# Nanobody substitutions at a response regulator interface

The target is a two-component system response regulator from Lewinellaceae, possibly a single domain of it.

Target sequence: MYTNQILLAEDDTTDAEFFRRALSRLDSPPELVWCKNGVEALEGLATYSETASLPRLAILDIKMPGMSGLEVLEKLKSDARTKDMPVIIMSSSDEPQDIARAYDYGANGYLVKPSRFQDLRELVGSINYFWIKTNRLRPASS

Starting nanobody (VHH), numbered sequentially: QVQLVESGGGLVQVGGSLRLSCVVSGSAGFHNAVGWYRQAPGKRREMVADIYYAGDADYAGSVKGRFTISRDNAKKTSYLQMNNVKPEDTGVYYCRLSGIPPYWGQGTQVTVSS

Structure prediction before any mutation:
């Protein structure tokens, strides 16, 4: 079962707060669950699996201390319990090799972080419109 | 591992004040939003207030101007200052930490008497 939540794995407090503020300006936004690193994200999603609940979307930064967002992505897409959850990368990098690796590991999308808050608001609005309001998630199998 | 312990509940007269505390312990990140929810008998649990890491807060319309939520990130503690309480404020007050998964306290009873 999918909850009305976005999991954000982001180690930079300022970036996480900007995302939260942009999200909070939307009409009836999903709850943001902020993980400061990849280990916290995996542990939390492992717990969600036990409760039969997953967020509707996971958003991962690539560069995080310890476990990178690409390592988190790979683990999520190789696990039968989480592989169907949409996972997108949101990173300051627009290097072709980073984008290619993300898609090789099964990313559902790759977004480059904007530097201005107004541009972030527009991007977050687009994320919400497609991934939360429009996209159809795979039905839970019994 | 993660525990939320509420305290400060009790009996309070209409128009009086009460301060609730929630101490979060364990390894979970106290960087997510912390909030207070309440449940009156026969009603659904409802949000009262949420406070974010940076200190900005949201309130239910029914408590705006009367209740104040705060947090001390160093002490991993949230406070709910309840002023000018009304009979409709009676209920069990639960601390909630947003996270993976959401964490709940056991609740503390607040009873407003005339």
């Amino acid at each position: 079962m999918y909850t009305n939540q976005i999991l954000l794995a982001e180690d930079d407090t300022t970036d996480a707060e900007f995302f939260r503020r942009a999200l909070s300006r939307l009409d009836s936004p999903p709850e943001l669950v902020w993980c400061k690193n990849g280990v916290e994200a995996l542990e939390g999603l492992a717990t969600y699996s036990e409760t039969a609940s997953l967020p509707r979307l996971a958003i991962l930064d690539i560069k995080m201390p310890g476990m990178s967002g690409l390592e988190v992505l790979e683990k999520l897409k190789s696990d039968a319990r989480t592989k169907d959850m949409p996972v997108i990368i949101m990173s300051s990098s627009d290097e072709p090799q980073d984008i290619a690796r993300a898609y090789d590991y099964g990313a559902n999308g790759y977004l480059v972080k904007p530097s201005r808050f107004q541009d972030l608001r527009e991007l977050v609005g687009s994320i919400n419109y497609f991934w939360i309001k429009t996209n159809r998630l795979r039905p839970a199998s019994s | 591992q993660v525990q939320l312990v509420e305290s400060g509940g009790g009996l309070v007269q209409v128009g009086g004040s009460l301060r609730l505390s929630c101490v979060v312990s364990g390894s979970a990140g106290f960087h997510n939003a912390v909030g207070w929810y309440r449940q009156a008998p026969g009603k659904r649990r409802e949000m009262v207030a949420d406070i974010y890491y940076a200190g900005d807060a949201d309130y239910a319309g029914s408590v705006k101007g009367r209740f104040t939520i705060s947090r001390d990130n160093a002490k991993k503690t949230s406070y709910l200052q309840m002023n000018n309480v009304k009979p409709e404020d009676t209920g069990v007050y639960y601390c909630r930490l947003s996270g993976i998964p959401p964490y709940w306290g056991q609740g503390t009873q607040v009873t407003v008497s005339s």

All structures and outcomes here are computed rather than measured, with each effect drawn from a comparison of predicted interfaces.

## CDR3 around target Glu31 and Val33

The first variant is p.Arg96Tyr/p.Ile100Leu. In the starting binder, Arg96 forms a salt bridge with target Glu31, and Ile100 rests against target Leu7 and Val33. The variant ranks far lower, so the starting design remains the parent, the one on which the next variant is built. Tyr96 only grazes Glu31, while Leu100 keeps the old contacts and adds target Gln5, Tyr48 and Pro55. The missing salt bridge is a plausible cause, though the two substitutions cannot be separated.

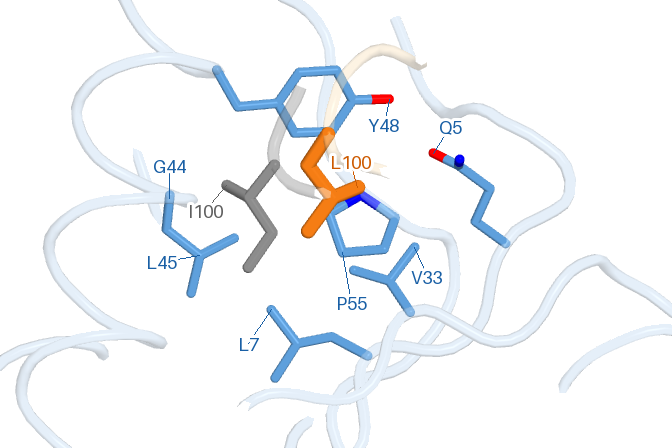
The p.Ile100Leu site, with the old side chain in gray, the new one in orange and target residues, including Leu7, Val33 and Tyr48, in blue. These views use one predicted model apiece and draw its polar contacts as dashes; a bond that most other predictions lack is treated as absent in the text.

Next, p.Ile100Tyr alone replaces the isoleucine lying on target Leu7 and Val33. It is predicted to bind worse. The tyrosine lies instead against target Leu45, Ser53, Leu54 and Pro55, hydrogen bonding to the backbone of Ser53 and Leu54. The ring may be too bulky for the original spot, and its new contacts apparently do not compensate.

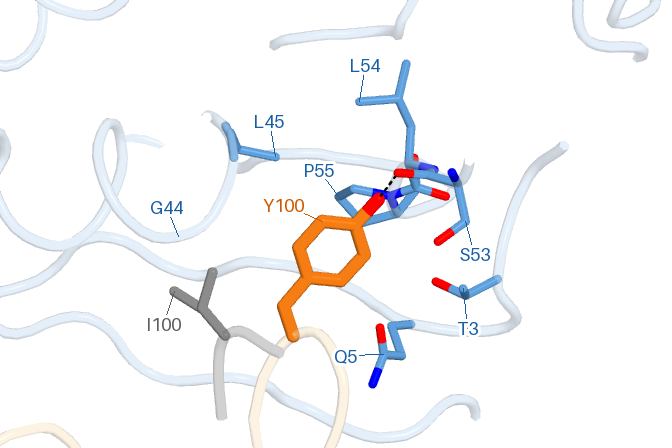
p.Ile100Tyr beside target Leu45, Ser53, Leu54 and Pro55.

In p.Ser98Thr/p.Pro101His, the outgoing serine hydrogen bonds to target Glu31 and the proline just brushes target Thr47. This pair ranks higher and becomes the parent. Thr98 keeps the hydrogen bond and adds packing against Glu31. His101 contacts target Tyr48 and hydrogen bonds to target Thr51, while binder Ile100 now reaches target Leu45. Either threonine's extra methyl group or histidine's longer, polar side chain could be responsible.

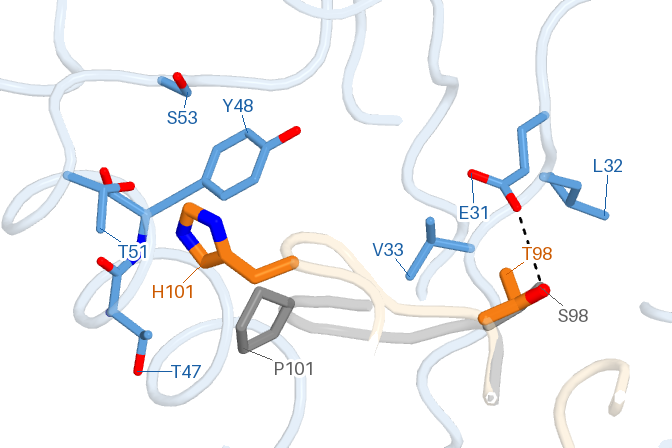
p.Ser98Thr/p.Pro101His with target Glu31, Thr47, Tyr48 and Thr51.

## The loops facing target Trp34, Glu31 and Arg20

The CDR1 variant p.Gly29Lys/p.Asn32Leu replaces a glycine in marginal contact with target Glu40 and an asparagine that sits against target Trp34 and hydrogen bonds to its backbone. The result is a large predicted loss, and the binder can no longer be placed reliably. A leucine side chain cannot make that hydrogen bond, and losing glycine may restrict the loop, but neither explanation is isolated.

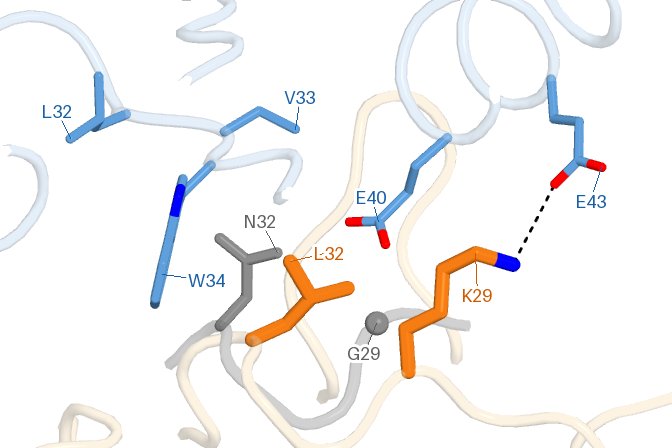
p.Gly29Lys/p.Asn32Leu near target Trp34, Glu40 and Glu43.

With p.Tyr53Trp/p.Ile100Lys, CDR2 and CDR3 change together. The parent's Tyr53 touches target Thr13 and Trp34, and its Ile100 sits among target Leu7, Val33, Gly44, Leu45 and Tyr48, with a backbone hydrogen bond to Tyr48. The pair is predicted to destabilize the complex severely. No trustworthy binding geometry emerges. Placing a charge in such nonpolar surroundings is probably costly, although the larger tryptophan could also contribute.

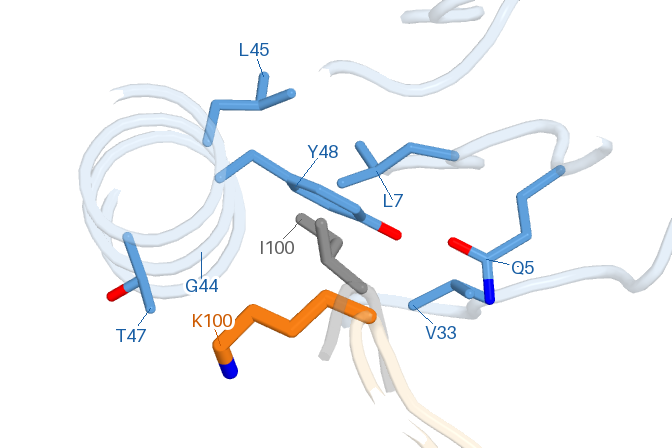
p.Ile100Lys among target Leu7, Val33, Leu45 and Tyr48.

The single substitution p.Thr98Glu alters the threonine that leans on target Glu31 and hydrogen bonds to it. It ranks far below the parent. The docking is too uncertain to read contacts from, but the likely problem is that a compact hydrogen bond donor gives way to a longer, negative side chain facing another carboxylate.

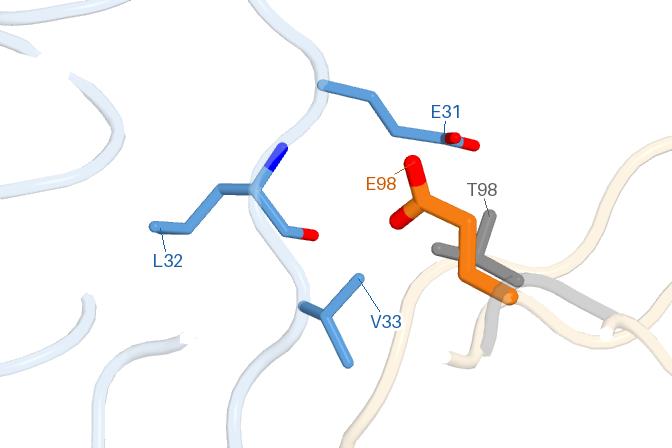
p.Thr98Glu next to target Glu31, Leu32 and Val33.

In p.Asp56Glu/p.Thr98Ser, the same threonine at target Glu31 returns to serine, alongside a change to binder Asp56, which forms a salt bridge with target Arg20 close to the like-charged target Glu17. Predicted binding is worse. Glu56 retains both the bridge and the unfavorable neighbor, while Ser98 keeps its hydrogen bond but loses the packing. That fits a useful role for threonine's methyl group, though the longer acid may carry its own cost.

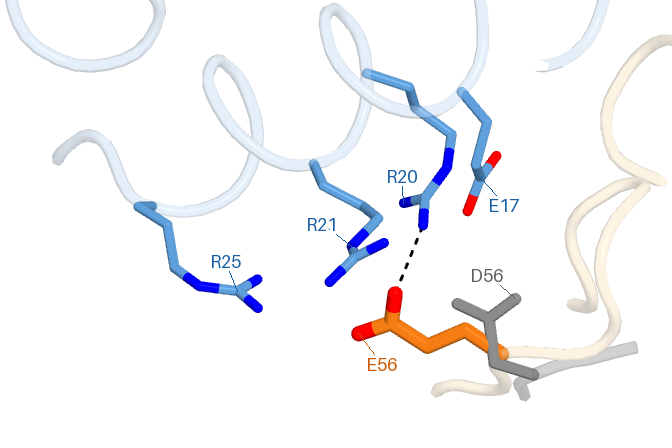
p.Asp56Glu with target Glu17, Arg20, Arg21 and Arg25.

Back in CDR1, p.His31Tyr replaces a histidine that lies against target Trp34 and Lys36 and hydrogen bonds to the Trp34 backbone and target Glu40. The ranking is essentially unchanged, and the parent keeps histidine. Tyr31 still bonds to Glu40, shifts its backbone partner to Lys36 and also touches target Cys35, while binder Ile100 loses contact with target Val33. One polar ring seems able to stand in for another.

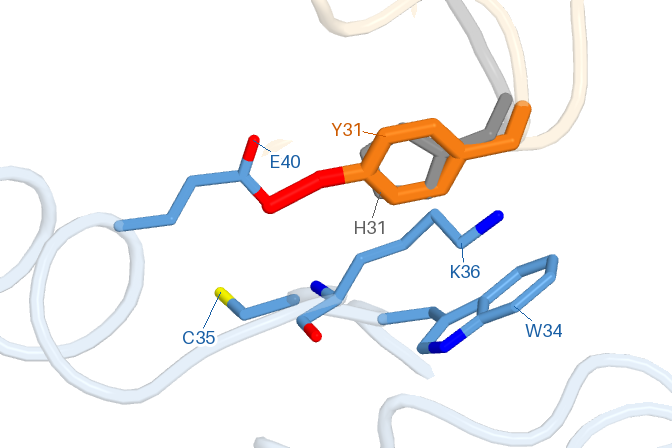
p.His31Tyr against target Trp34, Cys35, Lys36 and Glu40.

## The CDR3 tip and the CDR2 flank

The substitution p.Ile100Val trims one carbon from the residue contacting target Leu7, Val33, Gly44, Leu45 and Tyr48. It is predicted to bind better and is carried forward. In this model Val100 rests only on Gly44, and the backbone hydrogen bond to Tyr48 is gone, so the contacts do not explain the gain. Perhaps a smaller nonpolar side chain lets the loop settle more easily.

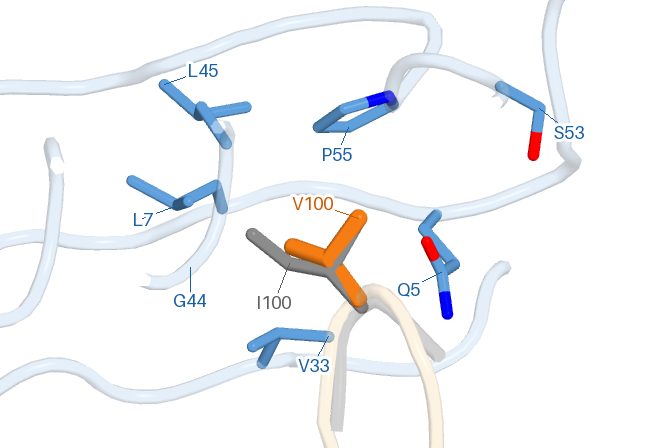
p.Ile100Val near target Leu7, Val33, Gly44 and Leu45.

The variant p.Tyr52Leu/p.Gly99Pro changes a tyrosine lying against target Arg20 and a glycine whose backbone hydrogen bonds to target Gln5. It ranks much lower, with no dependable arrangement of the two chains. Proline restricts the backbone and lacks an amide hydrogen, while leucine offers arginine no aromatic face. Either could account for the drop.

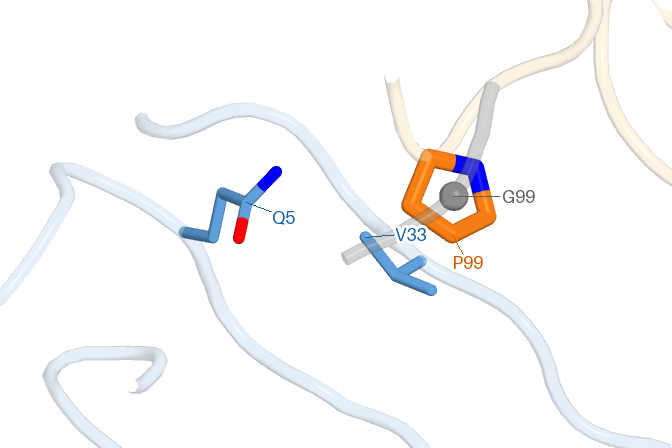
p.Gly99Pro near target Gln5 and Val33, with the variant overlaid on the parent's pose.

In p.Asp56Thr/p.Arg96Ala, the original residues form salt bridges, binder Asp56 with target Arg20 and binder Arg96 with target Glu31. A large predicted loss follows, and the binder's position becomes uncertain. Neutral side chains cannot preserve these charge pairs, which suggests that at least one matters. Both variants lacking Arg96 fare poorly, but each carries another substitution.

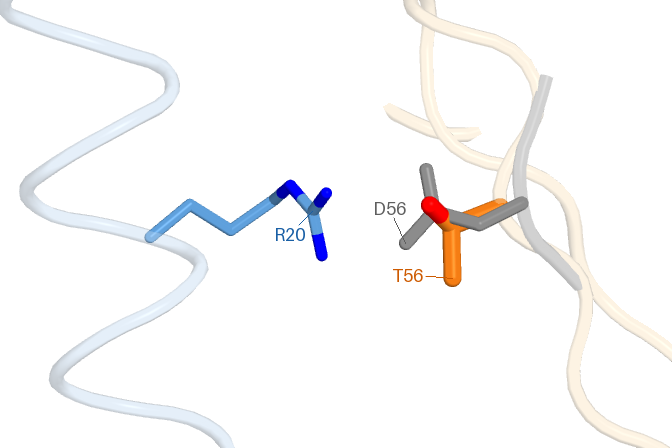
p.Asp56Thr beside target Arg20, with the variant superposed on the parent's pose.

Then p.Tyr53Ala removes the CDR2 ring that contacts target Thr13 and Trp34. It ranks about level with the parent and is not adopted. Ala53 makes only a glancing contact with target Glu17. The tyrosine's packing therefore seems to contribute little, despite its place in the interface.

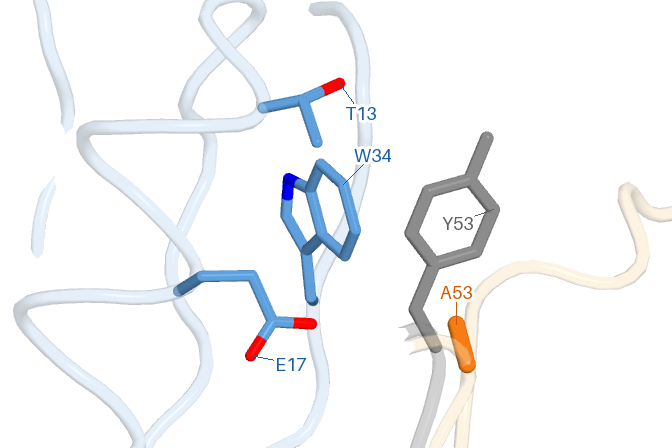
p.Tyr53Ala with target Thr13, Glu17 and Trp34.

## Contacts along the target's strands

The pair p.Asn32Lys/p.Tyr52Leu replaces the asparagine bonded to the backbone of target Trp34 and the tyrosine on target Arg20. This variant is predicted to bind far worse, and its placement is unreliable. Lysine may be too long for asparagine's close backbone contact. However, Leu52 also appears in an earlier low-ranking pair, so losing the aromatic ring is just as possible a cause.

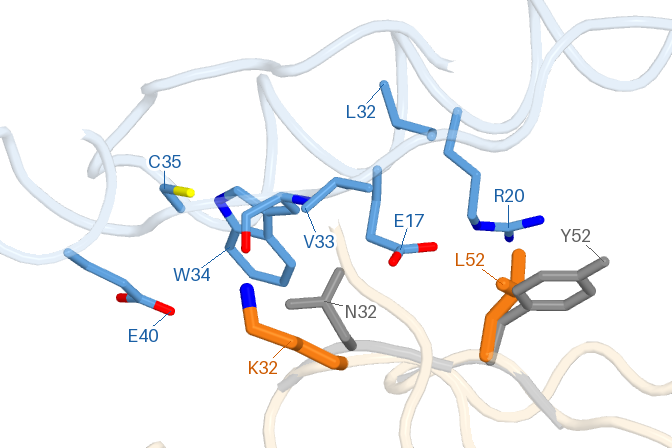
p.Asn32Lys/p.Tyr52Leu laid onto the parent's pose, near target Arg20 and Trp34.

With p.Gly99Ala, a methyl group is added to the residue whose backbone bonds to target Gln5. The substitution is predicted to stabilize the complex and joins the parent. Ala99 keeps that hydrogen bond, and the backbone of binder Val100 now bonds to Gln5 too. Alanine may gently favor a loop shape that presents both backbone groups to the target.

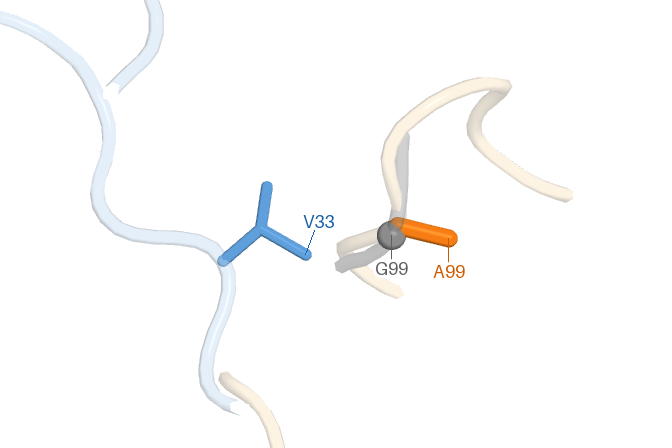
p.Gly99Ala next to target Val33.

The variant p.His31Phe replaces the histidine that touches target Trp34 and Lys36 and bonds to the Trp34 backbone and target Glu40. It ranks lower. Phe31 contacts target Trp34, Cys35, Lys36 and Glu40 but makes no hydrogen bonds. Binder Thr98 also loses contact with target Val33, as does binder Val100 with target Leu45. Since tyrosine is tolerated in an earlier parent, the cost probably comes from lost polarity rather than ring size.

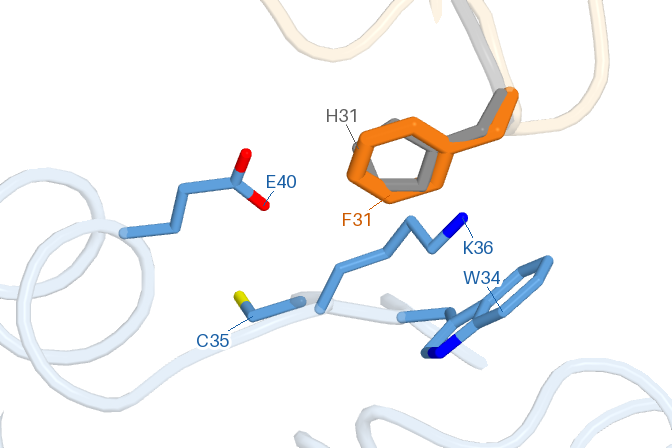
p.His31Phe against target Trp34, Cys35, Lys36 and Glu40.

In p.Asn32Asp, an acid of nearly identical shape replaces the amide that rests on target Trp34 and bonds to its backbone. The predicted loss is large. Asp32 keeps both interactions and only the contact of binder Val100 with target Leu45 disappears, so the contacts hardly account for the size of the effect. A partly buried charge, with target Glu40 in the vicinity, may be the penalty.

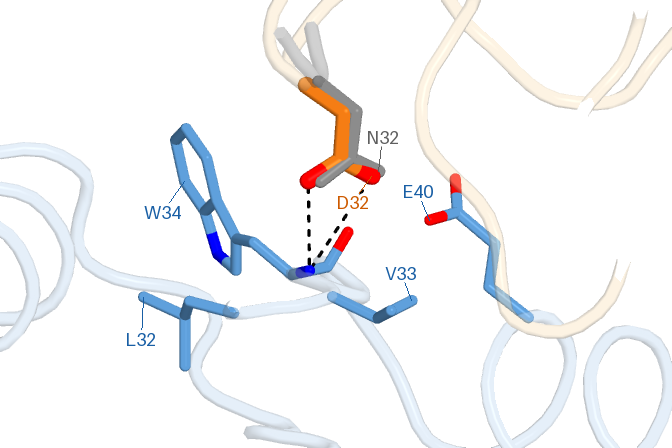
p.Asn32Asp near target Leu32, Val33, Trp34 and Glu40.

The substitution p.Ala99Pro changes the alanine whose backbone bonds to target Gln5. It ranks far below the parent and yields no reliable model of the complex. Here proline alone is enough to cause the drop. Its ring probably forces an unsuitable loop shape or disrupts the backbone hydrogen bonding that glycine and alanine both allow.

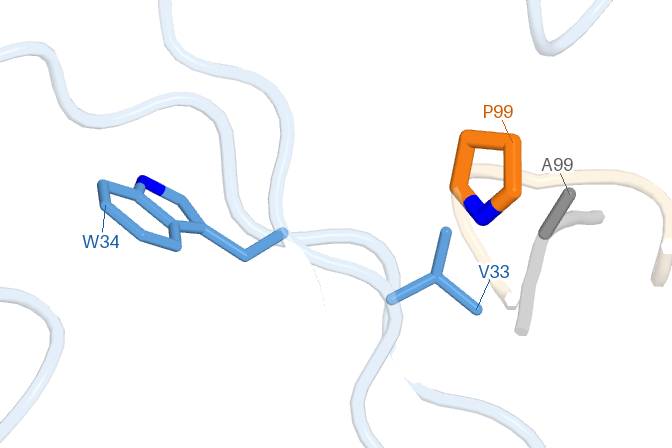
p.Ala99Pro beside target Val33 and Trp34.

## The whole interface

The best design carries p.Ser98Thr/p.Gly99Ala/p.Ile100Val/p.Pro101His. It ranks far higher than the start, and its interface is predicted with confidence.

Final sequence: QVQLVESGGGLVQVGGSLRLSCVVSGSAGFHNAVGWYRQAPGKRREMVADIYYAGDADYAGSVKGRFTISRDNAKKTSYLQMNNVKPEDTGVYYCRLTAVHPYWGQGTQVTVSS

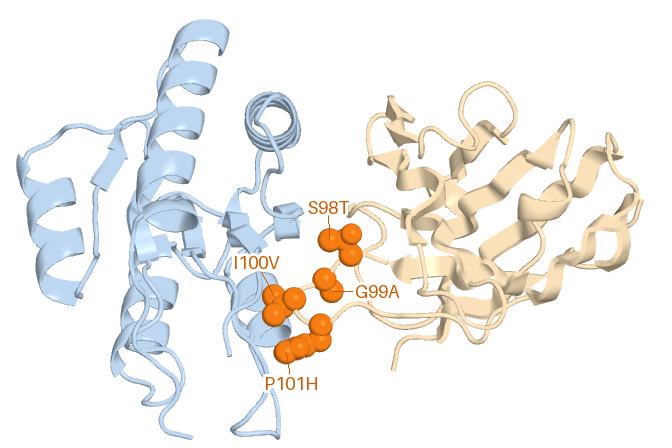
The final complex, with the target in pale blue, the binder in pale orange and side chains that differ from the start as orange spheres.

In the binder's CDR3, the predictions favor compact side chains. Ala99 and Val100 each bring a predicted gain alone, and their backbones bond to target Gln5 while the valine meets target Gly44 and Leu45. Thr98 and His101 are favored as a pair, with the threonine at target Glu31 and Val33 and the histidine ending up against target Ala52 and Ser53.

Around target Trp34, the predictions favor a hydrogen bonding ring at binder position 31, either histidine or tyrosine, and the neutral amide of Asn32. They also support keeping binder Arg96 opposite target Glu31, and binder Tyr52 and Asp56 at target Arg20, although that evidence comes only from paired substitutions. Binder position 53 can do without its ring.

The substitutions to avoid on their own evidence are an acid at binder position 32 or 98, proline at 99, tyrosine at 100 and phenylalanine at 31. Overall, the predictions favor matched charges, preserved backbone hydrogen bonds and a small nonpolar CDR3 tip.